# Tuning a minibinder against Hcp from Caenispirillum bisanense

Target, the type VI secretion system component Hcp: MAIILLKIPTGDSTWVEGESTLVGYEKLLVVEQVSYDIEVEAELHVEGRRTVHAPHLEHVMIERKLDRGSAEITRSLLSTRVSKYPWSLLFFKAAGAENAMVKHFMTMKLHRALIGMQSITVEDGDIQETLEVSAAAIEWEYTAFDSGQGARGKTSFTFDVQAGRVI

Starting minibinder, 71 residues: SSVVFRVEIKISPRGDDDDEEELEPIVLEVTEDEVEDFVEELFKLVPEALKQGINLTIRITRQEQPDEDEQ

Predicted starting complex, target first:
């Protein structure tokens, strides 16, 4: 089971408060699923040559249960233009079935994020929320762990969504 | 400063009536001046729908202003 948390900054040291109880990551928004597509179009010509277009990414989809942070997310949609601070999606690995420890192995930062759509569905005693989020750039940071004793390193790359290239 | 948000509210039939009919969605537009009142009403509506056992979907999208309604 994977754990995904979302931090939506509202100021220098403030954020939309969710219901996370994970030690060290309290009050972040709990997310059930994150998905996105990066597509590359290619044209095949009669002479066997290919024209490959720049990759594009339209939206990051975030699915979650409605919680204490949802009203503020709606306010952000209705009163916010482009986010000044990057949004952070934090990804954790589950550690074995009998061990409650989790490891934060990846962060996905959405730069100049903008909510384009929010859907709230009430069905069968449950309330789900879907966010469609665009960004000018998306940064992935992977955190490497050595066997518990070595120095940690981070590697990252950034996709410039507007230009359709890695930078 | 006249950004418009489109809100669709679709009420879905409970599964017990088996109708294939589709209820016409309620569509409204929210301007920046109406945001605070809208958020208050929305977050009253959602818990009440849950309490009443009403299935609904509320979809909020950011609209680009169409041409300034000139002919």

The site has a helical side and a strand side. The binder's helix 1 lies across the target helix carrying S70, A71, T74, R75, L77 and L78, and reaches on to target I120, V122 and I127. Binder F5, from strand 1, also meets L77 and L78. Alongside, the binder's strand 3 pairs with the target strand, making backbone hydrogen bonds to G116, Q118, I120 and V122.

All structures and effects described here are model predictions, and none has been checked by experiment. Each trial is built on the current lead, initially the starting design, and compared with it. Swaps always refer to binder residues.

## The target helix and the paired strand

Trial 1, F43W + R59H, is expected to reduce affinity. F43, in helix 1, normally sits against target L66, S70, A71 and T74, while R59 in strand 3 lies on target M117. The variant cannot be placed reliably, so its contacts are unknown. An indole may be too bulky at 43, but the shorter histidine could also be responsible.

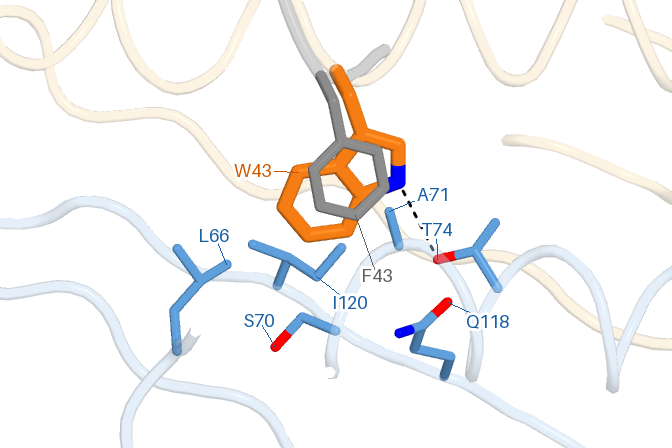
F43W near target L66, S70, A71 and T74, with the old side chain in gray, the new one in orange and target residues in blue. Here and below, any dashes link polar atoms that lie close in one sampled model; the text follows the consensus of the predictions, so the two can differ.

With I60N + R62Y in trial 2, predicted binding is reduced. Both positions belong to strand 3: I60 touches target L77 and shares a backbone hydrogen bond with Q118, and R62 makes one with G116. Again there is no trustworthy bound structure. A polar amide is a poor partner for leucine, which makes I60N a plausible cause, though the tyrosine may contribute.

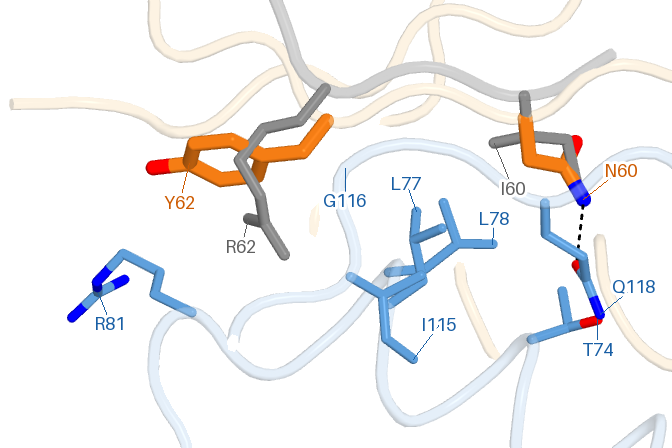
I60N + R62Y with target L77, I115, G116 and Q118.

Trial 3, V35I + N55H, ranks lower. In helix 1, I35 contacts target L78 just as valine does. In the loop before strand 3, H55 stays against target E123 and hydrogen-bonds to it, but gives up the asparagine's bond to the D124 backbone. That may be a poor exchange, or the extra carbon at 35 may crowd L78.

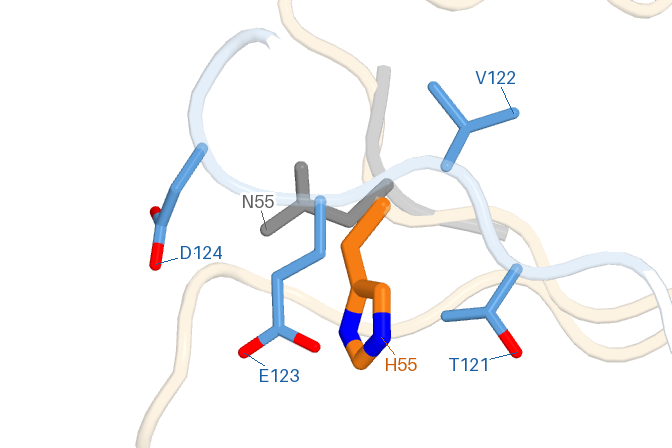
N55H beside target E123 and D124.

Trial 4 is E36W + T57S, and predicted binding is essentially unchanged. E36 in helix 1 loses its salt bridge with target R75, and the tryptophan spreads over R75, L78 and S79 instead. In strand 3, S57 only grazes the target, without the threonine's hydrogen bond to T121. Binder V39 picks up L78 and R59 picks up S119, while F38 leaves L78 and F43 leaves L66 and S70. The gains and losses may simply cancel.

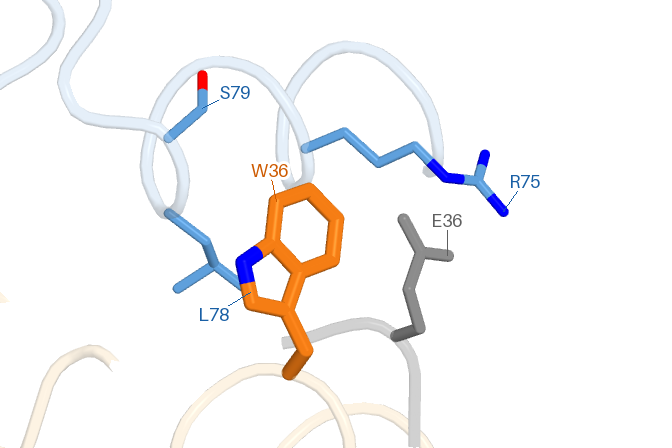
E36W with target R75, L78 and S79.

V46F + R62V, trial 5, is disfavored by the calculation. V46 in helix 1 rests on target I120 and I127; the phenylalanine keeps I120 but trades I127 for L66 and V122. V62 reaches target L77 and T80, and the backbone bond to G116 disappears. Helix 1 also gains contacts with T74 and R75, so added packing is no guarantee of a better prediction. Loosened strand pairing is one possible explanation.

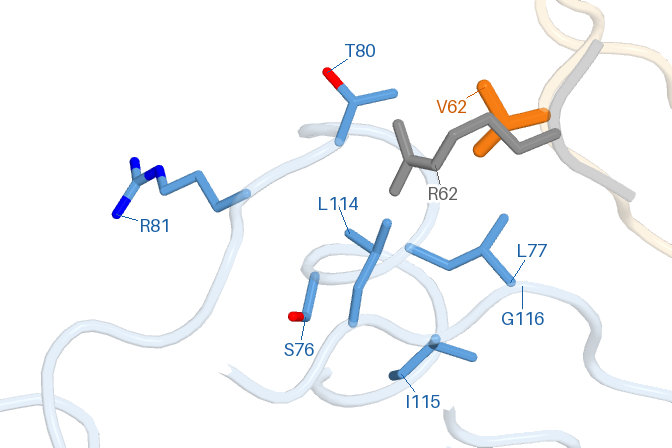
R62V among target L77, T80, L114 and G116.

In trial 6, F43Y + N55I ranks about level with the current lead. Y43 keeps its ring against target L66, S70 and A71, and its hydroxyl allows hydrogen bonds to the S70 backbone and to T74. I55 still touches target E123, but its hydrocarbon side chain cannot bond to the D124 backbone. A gain at one position might be masking a loss at the other, or both swaps might be neutral.

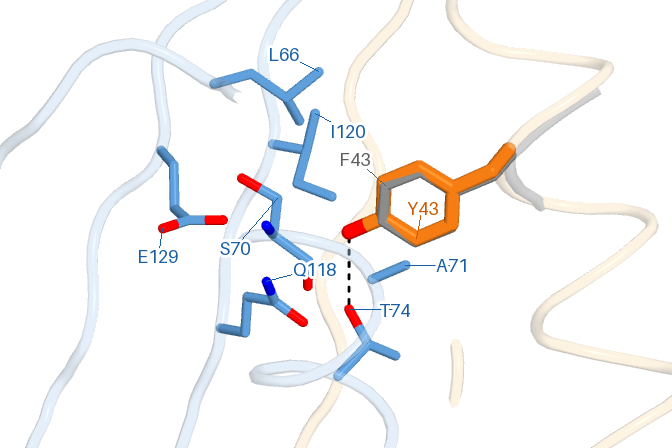
F43Y with target L66, S70, A71 and T74.

## Around target V122 and L78

Trial 7, N55K + L56Y, is expected to be a weaker binder. L56 begins strand 3, meeting target V122 with both its side chain and a backbone hydrogen bond. No dependable pose emerges. Lysine might seem a good match for target E123 and D124, but any benefit is hidden, perhaps because a bulky tyrosine next door disturbs the pairing.

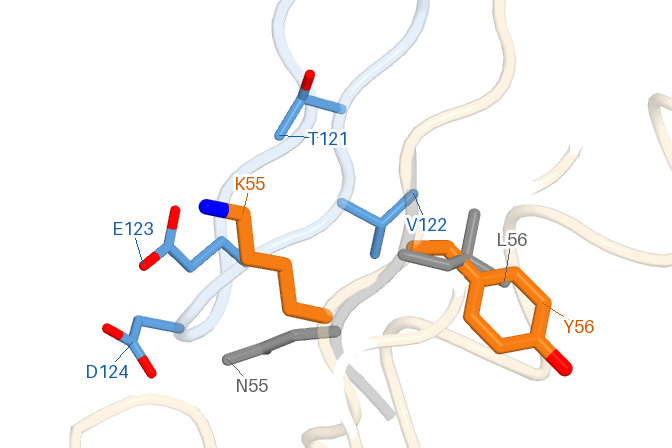
N55K + L56Y beside target V122, E123 and D124.

F5Y + I54F in trial 8 is expected to reduce affinity sharply. F5 lies against target L77 and L78, whereas loop residue I54 only brushes V122. The model cannot settle on a binding mode. Putting a hydroxyl among leucines could be costly, as could fitting a ring into the binder's loop, and this pair cannot separate the two.

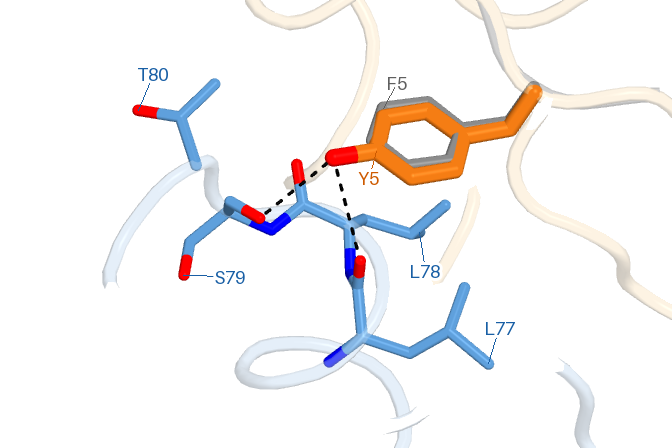
F5Y near target L77, L78, S79 and T80.

Trial 9, L50F + I54V, leaves predicted binding about the same. F50, in helix 1, covers the same target residues as leucine: V122, G125 and I127. V54 remains at the fringe of V122, and binder E36 gains some packing against R75. There seems to be room for a ring at 50, but no evident reward.

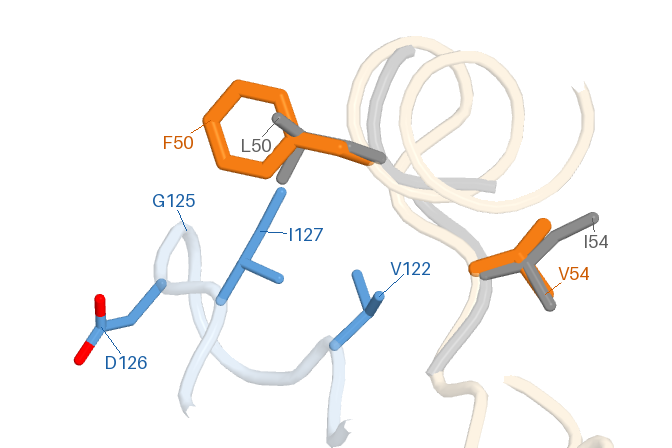
L50F + I54V with target V122, G125 and I127.

L50D + I54L, trial 10, also shows no real change in rank. D50 keeps contact with target V122 and I127 but loses G125, L54 stays marginal, and binder V39 gains T74. Since both an aromatic and an acid are accommodated at 50, the position is probably exposed enough that its chemistry matters little.

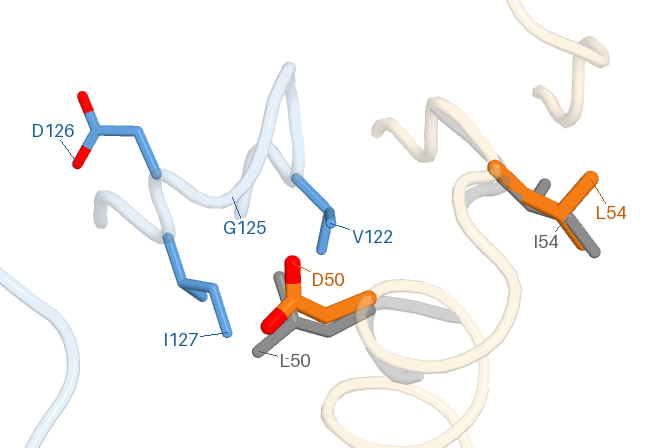
L50D + I54L with target V122, G125, D126 and I127.

For trial 11, E32I + T61L, the calculation has no clear preference. E32 in helix 1 has no consistent target contact, and isoleucine only skims L78. In strand 3, L61 lies on target M117 as threonine does. The added hydrophobic surface apparently finds little new to bury.

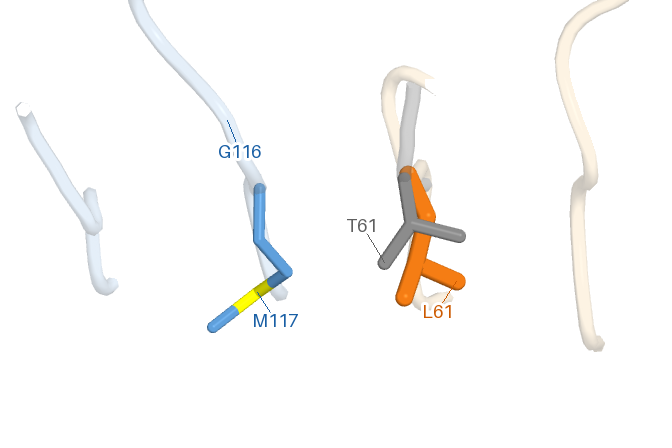
T61L beside target G116 and M117.

## The patch at target L77 and L78

Trial 12, F5Y + I60W, ranks lower. It alters both binder residues that contact target L77, and the resulting complex is too uncertain to read. F5Y has now appeared in two disfavored variants, but a tryptophan replacing the compact I60 is just as plausible a cause.

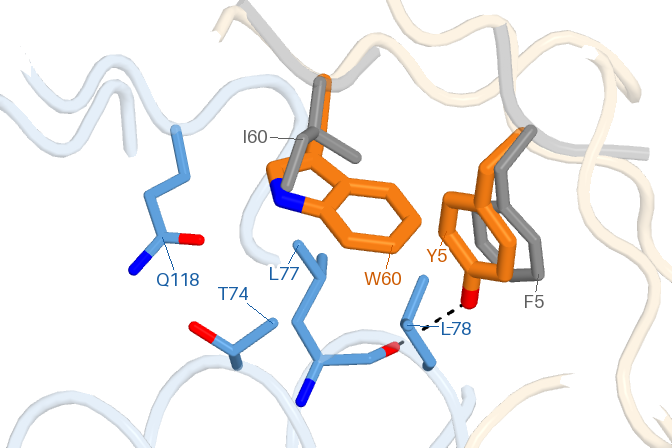
F5Y + I60W with target T74, L77, L78 and Q118.

Predicted binding is reduced by V35W + R62M in trial 13. The small valine against target L78 becomes the largest side chain, and the arginine whose backbone pairs with G116 loses its charge. With no reliable pose, crowding at 35 is only an inference. It would fit the V35I result, although the other variants at 62 also rank lower.

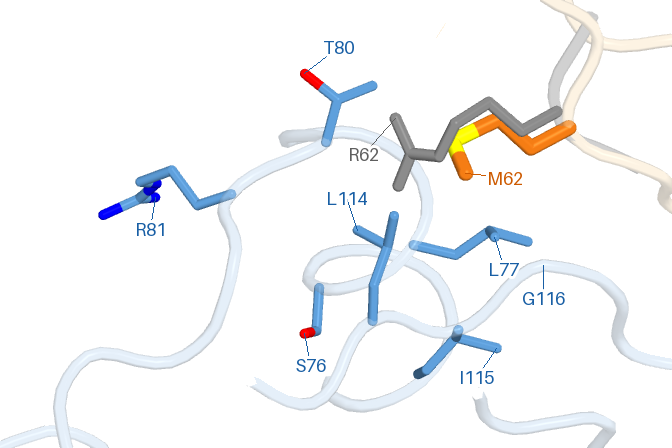
R62M among target L77, T80, L114 and G116.

Trial 14, L56Q + I60W, is expected to be a weaker binder. Q56 keeps the backbone bond to target V122 but loses the side-chain packing. W60 keeps its backbone bond to Q118, adds another hydrogen bond and packing there, and touches L78 in place of L77. Binder F5 loses L77 too, while V39 gains T74 and R59 gains S119. The new contacts probably do not make up for uncovering L77 and V122.

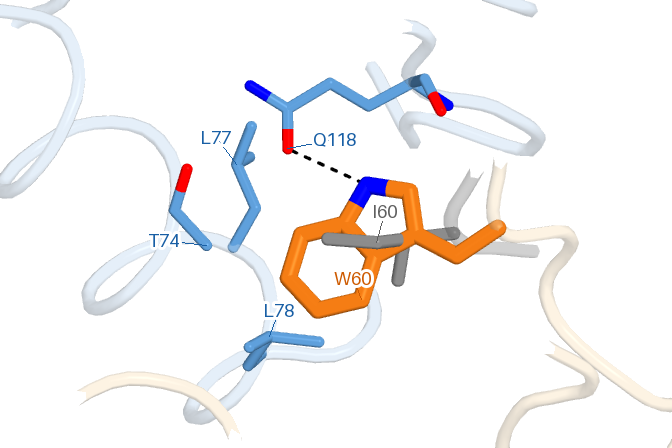
I60W with target L77, L78 and Q118.

Trial 15, F5W + V35A, is expected to enhance affinity substantially and becomes the current lead. W5 lies against target L77 and L78, and A35 still reaches L78. Binder E36 gains packing on R75 and V39 on T74, but both gains also occur in variants that rank no higher, so the contacts hardly explain the size of the effect. One reading is that alanine makes room for a broad indole, which covers the leucines without tyrosine's hydroxyl. Neither swap is tried alone, so the credit belongs to the pair.

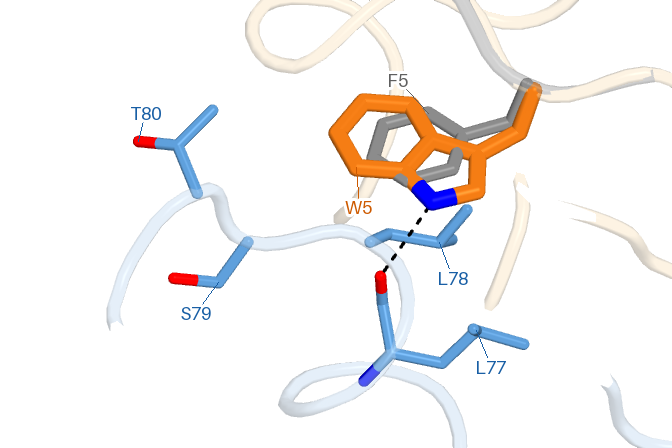
F5W with target L77, L78, S79 and T80.

## Along the target helix

F43Y + Q65V, trial 16, is favored by the calculation and takes over as the current lead, keeping W5 and A35. Here F43 contacts target L66, S70 and A71; tyrosine adds T74 and hydrogen-bonds to it and to the S70 backbone. Position 65 in strand 3 has no lasting target contact with either residue. Binder E32 gains T80 and R62 gains packing on L114 and G116, while V39 loses A71 and T61 loses M117. The hydroxyl is the most direct explanation, and would fit trial 6 if N55I offset it there, but an indirect effect of V65 remains possible.

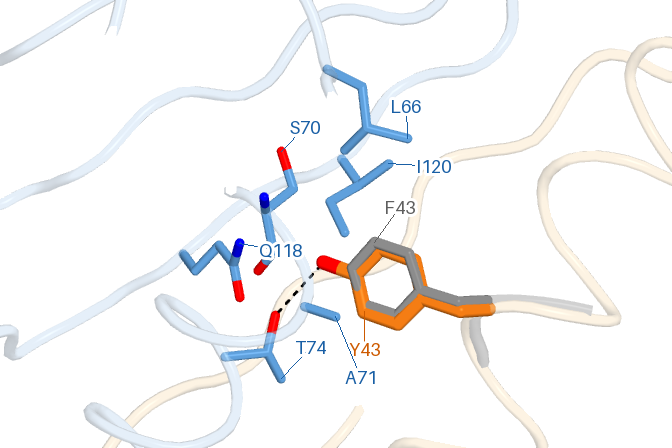
F43Y with target L66, S70, A71, T74 and Q118.

Trial 17, E29Y + V39T, leaves predicted binding effectively unchanged and is not kept. Position 29, in strand 2, stays off the target. T39 in helix 1 retains the valine's contacts with target T74 and R75 and adds A71. Threonine is shaped much like valine, which may be all this partly polar spot requires.

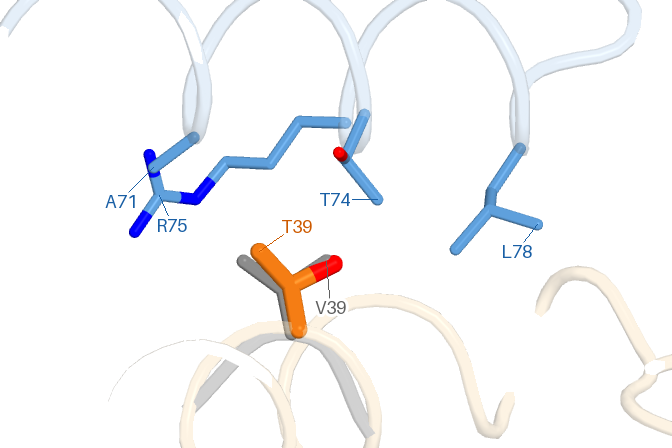
V39T with target A71, T74 and R75.

With E36D + I60A in trial 18, predicted binding is greatly reduced. The shorter D36 keeps the salt bridge with target R75 but no longer lies along its side chain. A60 retains the backbone bond to Q118 and loses L77. Binder W5 also loses S79, and E32 loses its packing on T80 and its bond to that residue's backbone. A gap beside L77 would fit the other results at 60, though E36D may share responsibility.

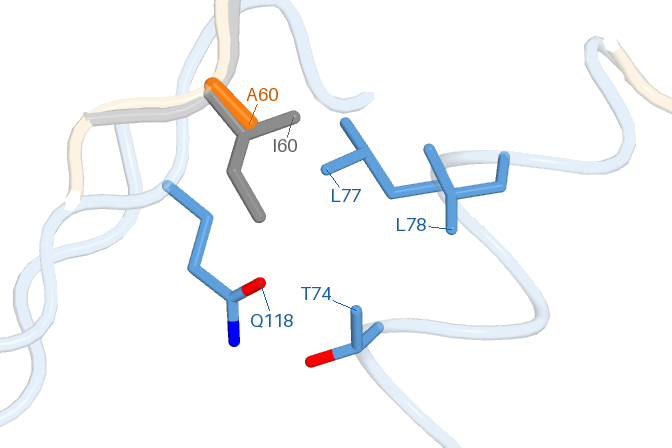
I60A with target T74, L77, L78 and Q118.

## The resulting complex

The best design is the one from trial 16, carrying F5W + V35A + F43Y + Q65V. It ranks far above the start, and its interface is modelled with confidence.

Final sequence: SSVVWRVEIKISPRGDDDDEEELEPIVLEVTEDEAEDFVEELYKLVPEALKQGINLTIRITRQEVPDEDEQ

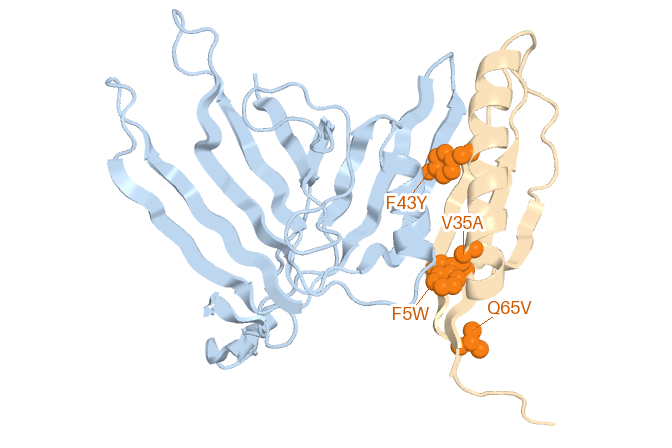
The whole final complex, with the target in pale blue, the binder in pale orange and side chains that differ from the start as orange spheres.

## What this target wants from a binder

The predictions favor close hydrophobic cover of target L77 and L78. In the best design this comes from binder W5, which also hydrogen-bonds to the L77 backbone, together with a small A35, F38 and a medium-sized, branched I60. On the target helix, they favor Y43, whose ring packs while its hydroxyl reaches S70 and T74. Binder E36 pairs with target R75 and E32 bonds to T80, although variants without those charges can rank as well as their lead.

On the strand side, the predictions favor keeping the backbone pairing through binder 56, 58, 60 and 62, with leucine at 56 against target V122, arginine at 62, and a compact V46 against I120 and I127. Binder 29, 39, 50, 57 and 61 appear more forgiving of the swaps tried, as does 54 with aliphatic residues.

The calculations argue against tyrosine at 5, larger residues at 35, tryptophan at 43, phenylalanine at 46 or 54, histidine or lysine at 55, and every replacement tried at 56, 60 and 62. Because all swaps come in pairs, the firmest warning is the one that recurs with different partners: every variant that replaces I60, whether with a smaller, larger or more polar residue, is predicted to bind more weakly.